Nanobody design against a Fusarium oxysporum CFEM domain-containing protein

The target is an extracellular membrane protein with a CFEM domain, from the Fusarium oxysporum species complex. The binder is a 124-residue nanobody, and both chains are numbered sequentially, without an antibody numbering scheme.

Target sequence, possibly one domain of the protein: MQFLSLLVLLAPVASSCGDNTYRCKNPDKSTAEEQAVTTKICSSLGNGYCYCNHRAEWFCDTFGEDINKFKRSCEDQGENWYWVDC

Starting nanobody: QVQLVESGGGLVQAGGSLRLSCAASRRTDNILIMAWFRQAPGKEREFVAKINMESDIKTYGDSVKGRFTISRDNAEYLVYLQMDSLKPEDTAVYYCAAKGYPRSPGDDGSTVYWGQGTQVTVSS

Here is the predicted structure of the unmutated complex.
Amino acid sequence: MQFLSLLVLLAPVASSCGDNTYRCKNPDKSTAEEQAVTTKICSSLGNGYCYCNHRAEWFCDTFGEDINKFKRSCEDQGENWYWVDC
Amino acid sequence: QVQLVESGGGLVQAGGSLRLSCAASRRTDNILIMAWFRQAPGKEREFVAKINMESDIKTYGDSVKGRFTISRDNAEYLVYLQMDSLKPEDTAVYYCAAKGYPRSPGDDGSTVYWGQGTQVTVSS
């Protein structure tokens, strides 16, 4: 589960994703591995998180100029890493 | 809800320094990020810097890296932008922004609150 410390499991949708929200993806990796990578990059940029209801996954809520930094950091993880938006 | 008041703008010569302050009204709940943006006449609003209020992680726009420093007061109500080695291209209205997250299910995602802006003019 996401580590928003004030939220218990039953309220993960409280932070619905809007514009400029992204997640790292790799077809060769589990959802948990994708989440770990997304969380590492998102935290390094100092951003918050949101839940993407139609993908049922947590996303980085980018802010400022870090949209491109996030996307590049996903791709820099190695072969077959990319990003999707909510 | 959240009101942001910028101060510290003014006229300064190229090569000079200026420090902007942003005060948030009263204790604000769930504000995670505070930031500075700027807008010159006829141009789009440009990201300058942000700070995560929990982790203290800071990021900067490419045009200001190495010259500008964002910081906060330990009291958690004040954010500063130290602007050094100023150039005429830094002339703009500078806006403080705060990004908060909802506490209740079904609310919108994050919300951005904006200040009224403070003018910075750098003469050559």

The site takes in target residues S44 to G48, where a helix runs into a loop, and the stretch from D61 to D66. All structures and binding effects here are computed estimates that experiments would have to confirm. Each variant is built on the current lead and compared with it, beginning with the starting nanobody.

Versus the current lead, the I33V variant is probably a much weaker binder. Binder I33, in CDR1, packs against the ring of target F63, and with valine the complex cannot be modelled with confidence. Valine keeps the branched shape but is a carbon shorter, so it may fall short of the ring.

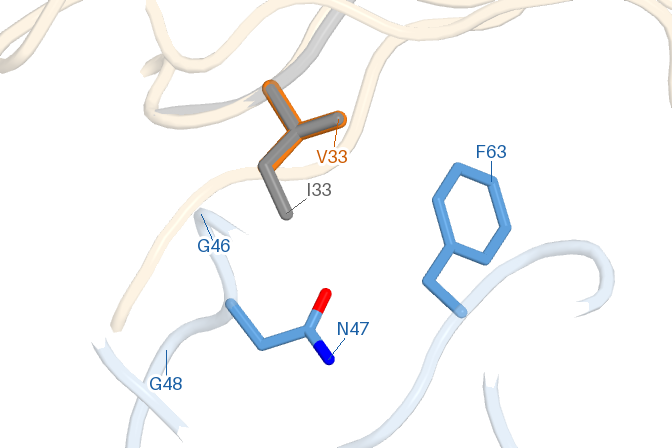
I33V laid onto the lead's pose near target G46, N47, G48 and F63, with the old side chain gray, the new one orange and target residues blue. Each close-up shows one of several predicted models, with close polar atoms joined by dashes; the text follows the consensus of the predictions, so the two can differ.

The interface after V112M is plausibly less stable. Binder V112, in CDR3, also rests on target F63, whereas methionine makes no lasting contact with the target. Binder P102 picks up target S15, but that does not make up the difference. A compact side chain seems to suit this spot better than a long, flexible one.

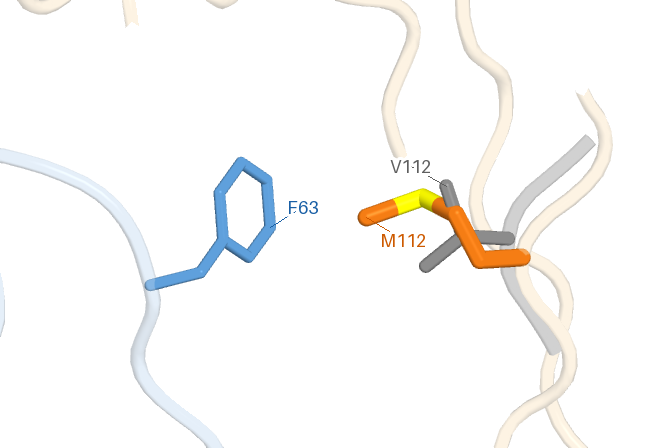
V112M beside target F63.

The I57E+Y101H variant is expected to lose much of its affinity. In the lead, I57 in CDR2 lies against target S44 and G46, while Y101 in CDR3 packs on G48 and D61 and hydrogen-bonds to D61. No reliable pose emerges for the variant. Glutamate may be costly to bury, and histidine may not reach D61, but the two effects cannot be separated.

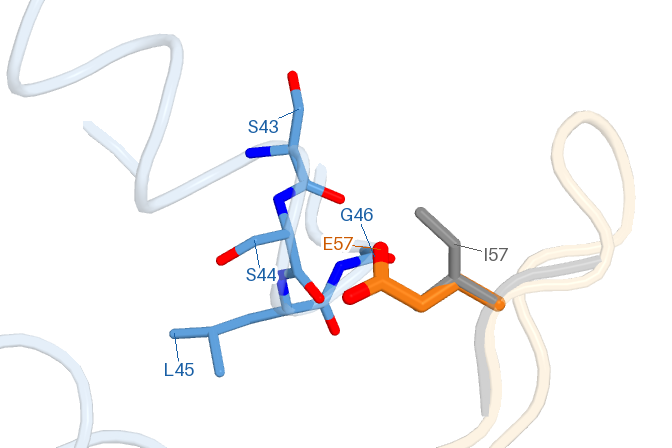
I57E laid onto the lead's pose, with target S43, S44, L45 and G46.

L32F+K50N produces far looser predicted binding than the current lead. Binder L32, in CDR1, only grazes target N47 and G48. K50, in CDR2, does much more: it hydrogen-bonds to N47 and the L45 backbone, packs on F63 and forms a salt bridge with D66. The variant's placement is uncertain. Asparagine lacks lysine's reach and charge, which makes it the likelier cause, though the bulkier phenylalanine could contribute.

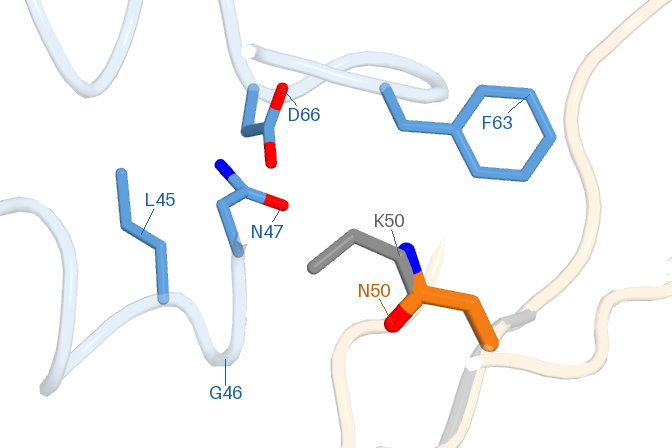
K50N laid onto the lead's pose among target L45, G46, N47, F63 and D66.

The binder carrying I33L underperforms the current lead in predicted binding. Leucine still packs on target F63, so the contacts alone do not explain the drop. Taken with the valine result, it suggests that both the length and the branching of isoleucine matter here.

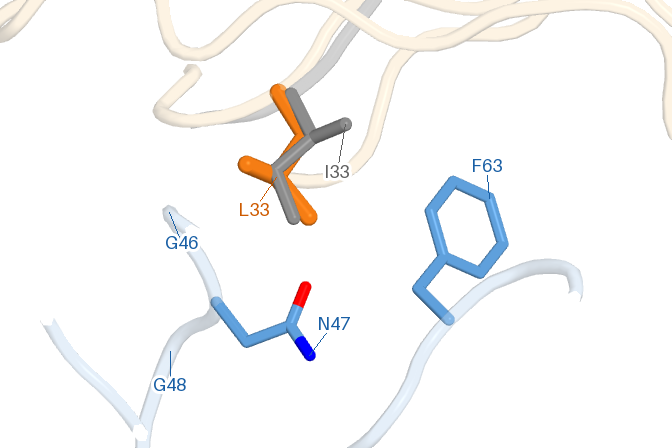
I33L with target G46, N47, G48 and F63.

Versus the current lead, K50L+D108Q is probably a far weaker binder, and its docking is left unresolved. Leucine could in principle pack on target F63 as K50 does, but its side chain offers nothing to L45's backbone, N47 or D66 in the way of polar bonds. Binder D108, in CDR3, has no stable contact to lose, and the effect of glutamine there cannot be read from this pair.

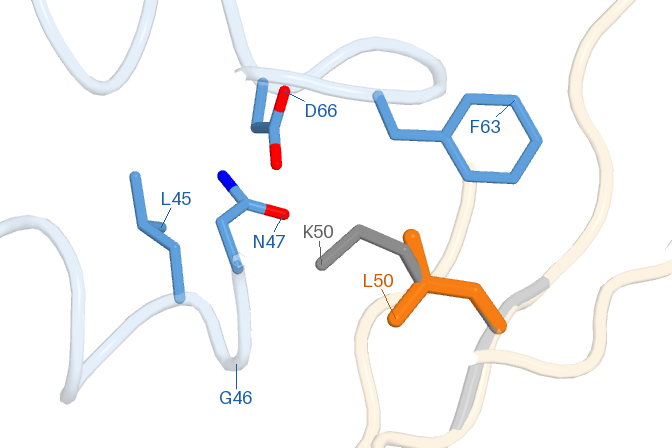
K50L laid onto the lead's pose, with target L45, G46, N47, F63 and D66.

With N52H+G109L, the interface is plausibly much less stable. Binder N52, in CDR2, sits against target G46 and hydrogen-bonds to its backbone, while G109 in CDR3 just brushes S16. The variant yields no trustworthy complex. A histidine ring may fit poorly so close to the target's main chain, although either swap could be responsible.

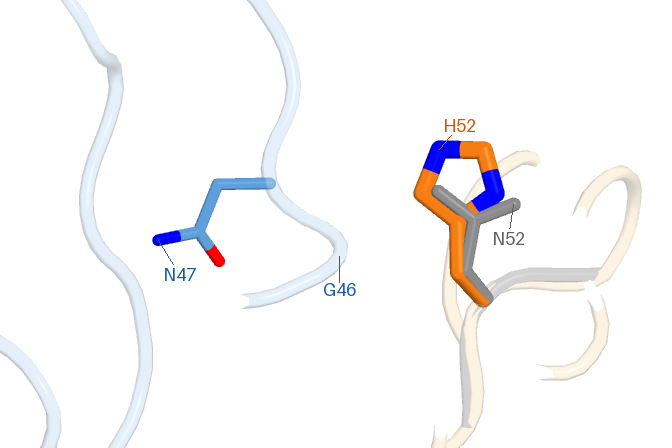
N52H laid onto the lead's pose beside target G46 and N47.

The L32M+S110D variant is predicted to lose a great deal of affinity, and no dependable binding mode is found. Binder L32 is marginal to the lead's interface, but S110 in CDR3 hydrogen-bonds to target D61. Aspartate would replace that hydroxyl with a negative charge facing another. Repulsion is a reasonable explanation, though methionine's share is unknown.

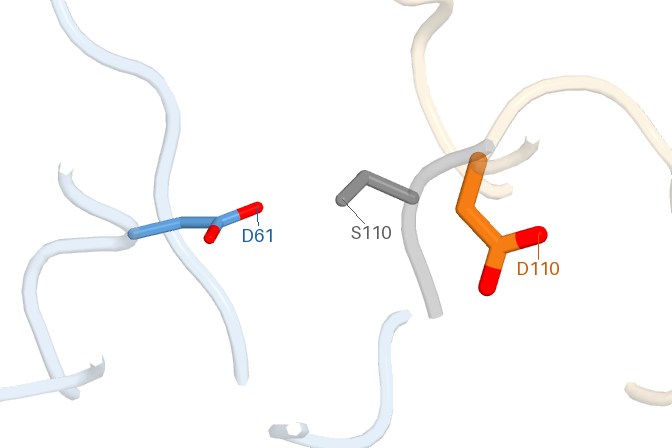
S110D laid onto the lead's pose next to target D61.

K50E alone produces much looser modelled binding. The lysine's bonds to target L45, N47 and D66 give way to a complex too uncertain to interpret. Glutamate cannot donate those hydrogen bonds and would be expected to repel D66. This swap isolates position 50 and, in line with the asparagine and leucine variants, points to a need for a long, positive side chain.

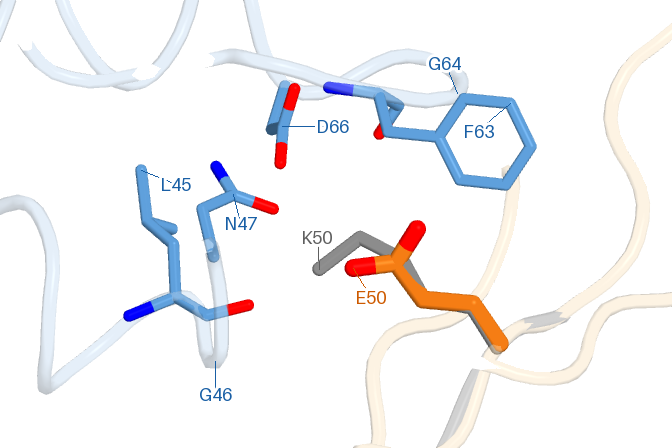
K50E laid onto the lead's pose among target L45, G46, N47, F63, G64 and D66.

Carrying V112P, the binder falls far short of the current lead in predicted binding. Proline keeps the contact with target F63, but binder Y101 loses its packing on G48 and D61 and its hydrogen bond to D61. Proline restricts the backbone and removes an amide hydrogen, so it may reshape CDR3 and disturb residues some way along the loop.

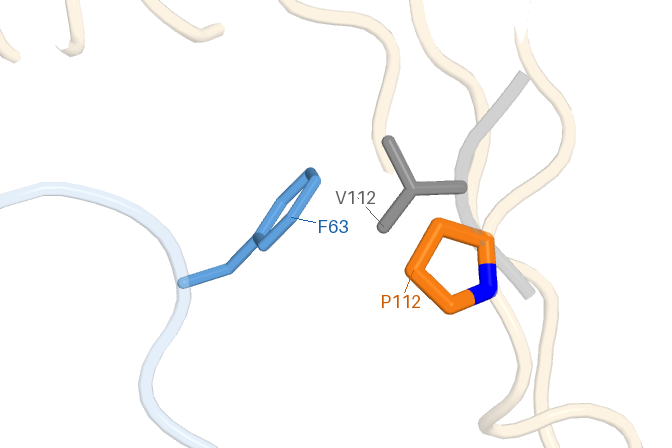
V112P against target F63.

Against the current lead, the S104G variant is probably a much weaker binder. Binder S104, in CDR3, has no consistent contact with the target, yet with glycine the pose becomes unreliable. Direct contacts do not account for this. One possibility is that serine helps hold the loop in shape.

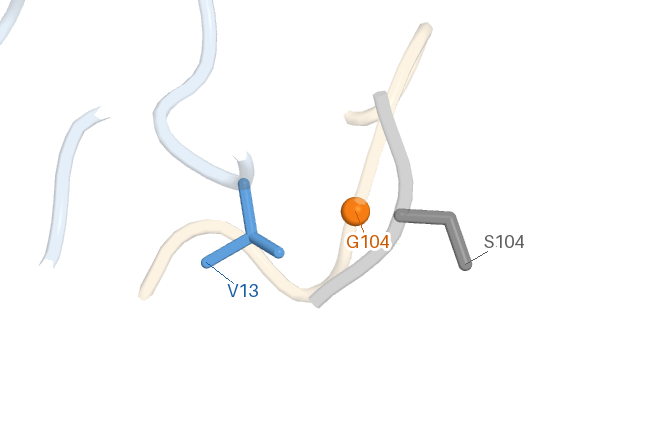
S104G, with target V13.

The interface after N52L is plausibly far less stable, and the nanobody can no longer be placed with confidence. Leucine is close to asparagine in size, but its side chain cannot hydrogen-bond to the backbone of target G46. This single swap suggests that the small polar amide is needed, and that filling the space is not enough.

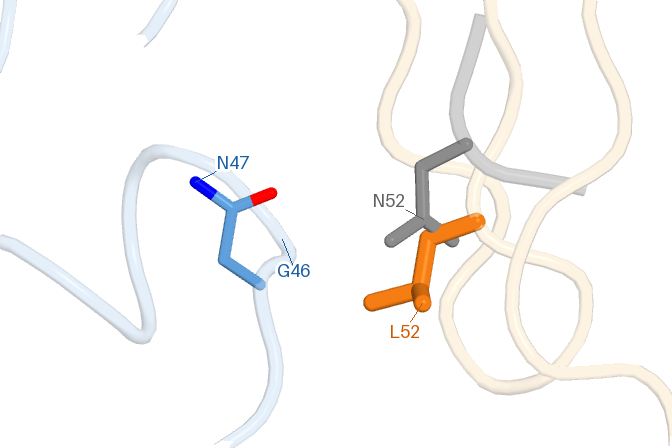
N52L beside target G46 and N47.

The T59L+K99N variant is expected to lose affinity sharply. Binder T59, in CDR2, makes only glancing contact with target L45. K99, in CDR3, forms a salt bridge with D61 and packs on F63. The variant has no well-defined pose. A short, neutral asparagine probably cannot fill either of lysine's roles, but T59L may also play a part.

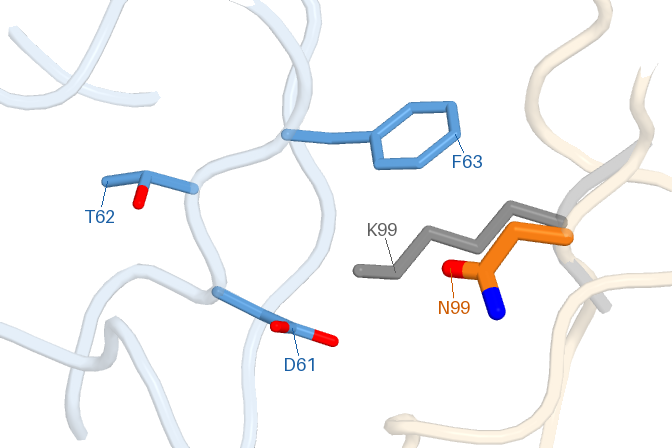
K99N laid onto the lead's pose, with target D61, T62 and F63.

M53L+D108G produces tighter predicted binding, and this variant becomes the current lead. Binder position 53, in CDR2, has no steady contact as either methionine or leucine. D108 has none either, but G108 forms a backbone-to-backbone hydrogen bond with target S16. Elsewhere, binder K50 gains a hydrogen bond to the F63 backbone and P102 packs on S15, while framework D62 loses its backbone hydrogen bond to target E65. Glycine may let CDR3 bend toward S16, though neither swap is tested alone.

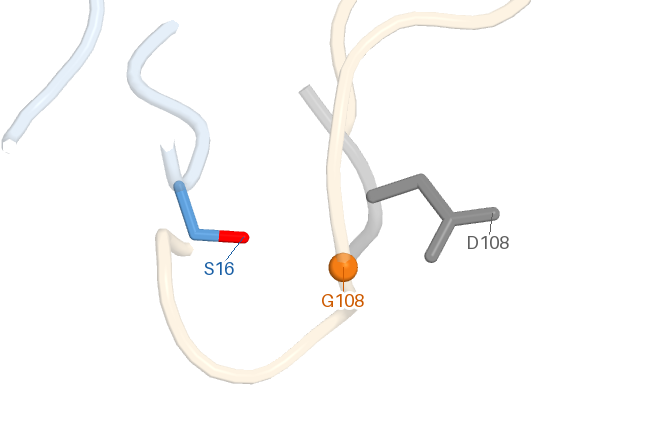
D108G with target S16.

The binder carrying Y101P+P102A underperforms the new lead in modelled binding. Proline at 101 keeps none of the tyrosine's contacts with target G48 and D61, and position 102 trades packing on S15 for packing on C50. The pose shifts, and binder G108 loses its backbone bond with S16. Removing the ring and moving the proline one place along probably both alter how CDR3 sits. The lead keeps Y101 and P102.

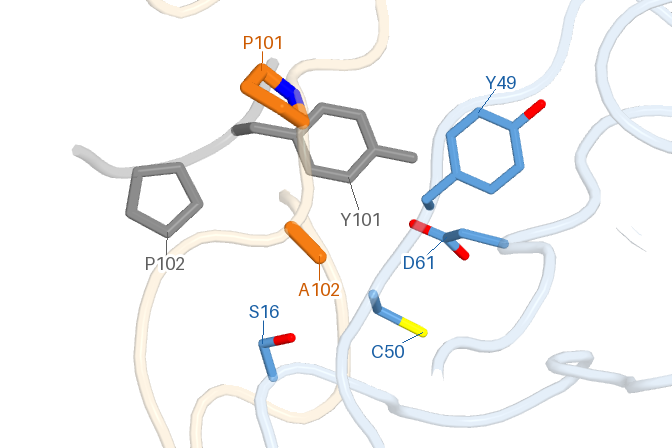
Y101P+P102A, with the earlier binder laid onto the new pose and target S16, Y49, C50 and D61 drawn.

Versus the current lead, N52T+I57N is probably a far weaker binder, with no convincing pose. Both swaps alter the part of CDR2 that covers target S44 and G46. Threonine is polar but may be too short to reproduce N52's bond to the G46 backbone, and asparagine lacks I57's hydrophobic surface. Either loss could explain the result.

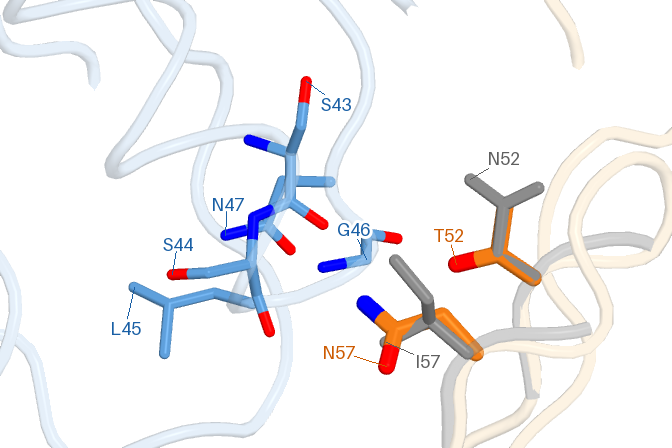
N52T+I57N laid onto the lead's pose along target S43, S44, L45, G46 and N47.

The interface after G109E is plausibly more stable, and the swap is carried forward. Binder G109 only skims target S15 and S16, whereas E109 hydrogen-bonds to S16 through its backbone and packs on C17 and G18. Binder L32 also gains packing on target V13, E54 on P12 and Y101 on S15. With no salt bridge involved, the benefit seems to come from a closer fit to this target loop. Position 109 can evidently take a side chain, so the earlier N52H+G109L result may owe more to N52H.

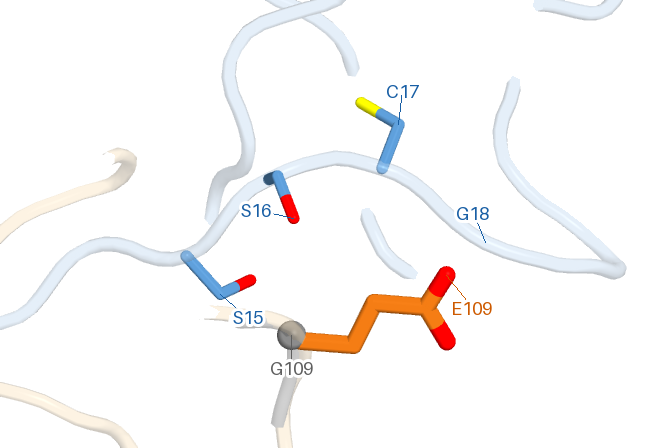
G109E with target S15, S16, C17 and G18.

The best design overall is M53L+D108G+G109E. Its interface is modelled with confidence, and it is predicted to bind far better than the starting nanobody.

Final sequence: QVQLVESGGGLVQAGGSLRLSCAASRRTDNILIMAWFRQAPGKEREFVAKINLESDIKTYGDSVKGRFTISRDNAEYLVYLQMDSLKPEDTAVYYCAAKGYPRSPGDGESTVYWGQGTQVTVSS

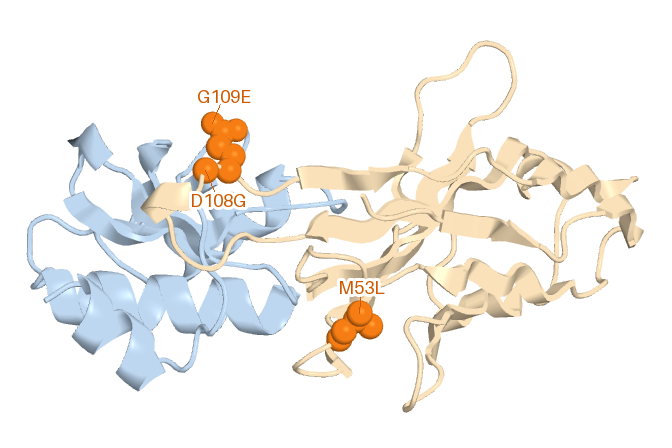
The whole final complex, with the target pale blue, the binder pale orange and the side chains that differ from the start as orange spheres.

The predictions favor a binder that surrounds target F63 with closely fitting hydrophobic side chains: isoleucine at 33, valine at 112 and framework F37, with F47 alongside on target G64 and E65. They favor lysine at 50 to hydrogen-bond with target N47 and the L45 and F63 backbones, asparagine at 52 for the G46 backbone, and keeping I57 over S44 and G46. Target D61 appears to want a positive charge and hydroxyl groups, supplied by binder K99, Y101 and S110, though these three are changed only in paired swaps.

The predicted gains come with closer contact to the target loop from P12 to G18, using glycine at 108 (introduced with L53) and glutamate at 109. The changes to avoid are acidic side chains facing target D61 or D66, loss of the polar groups at binder 50 and 52, and even modest changes of shape around target F63. New prolines in CDR3 and glycine at 104 are also disfavored, so a residue with no steady target contact is not necessarily free to change.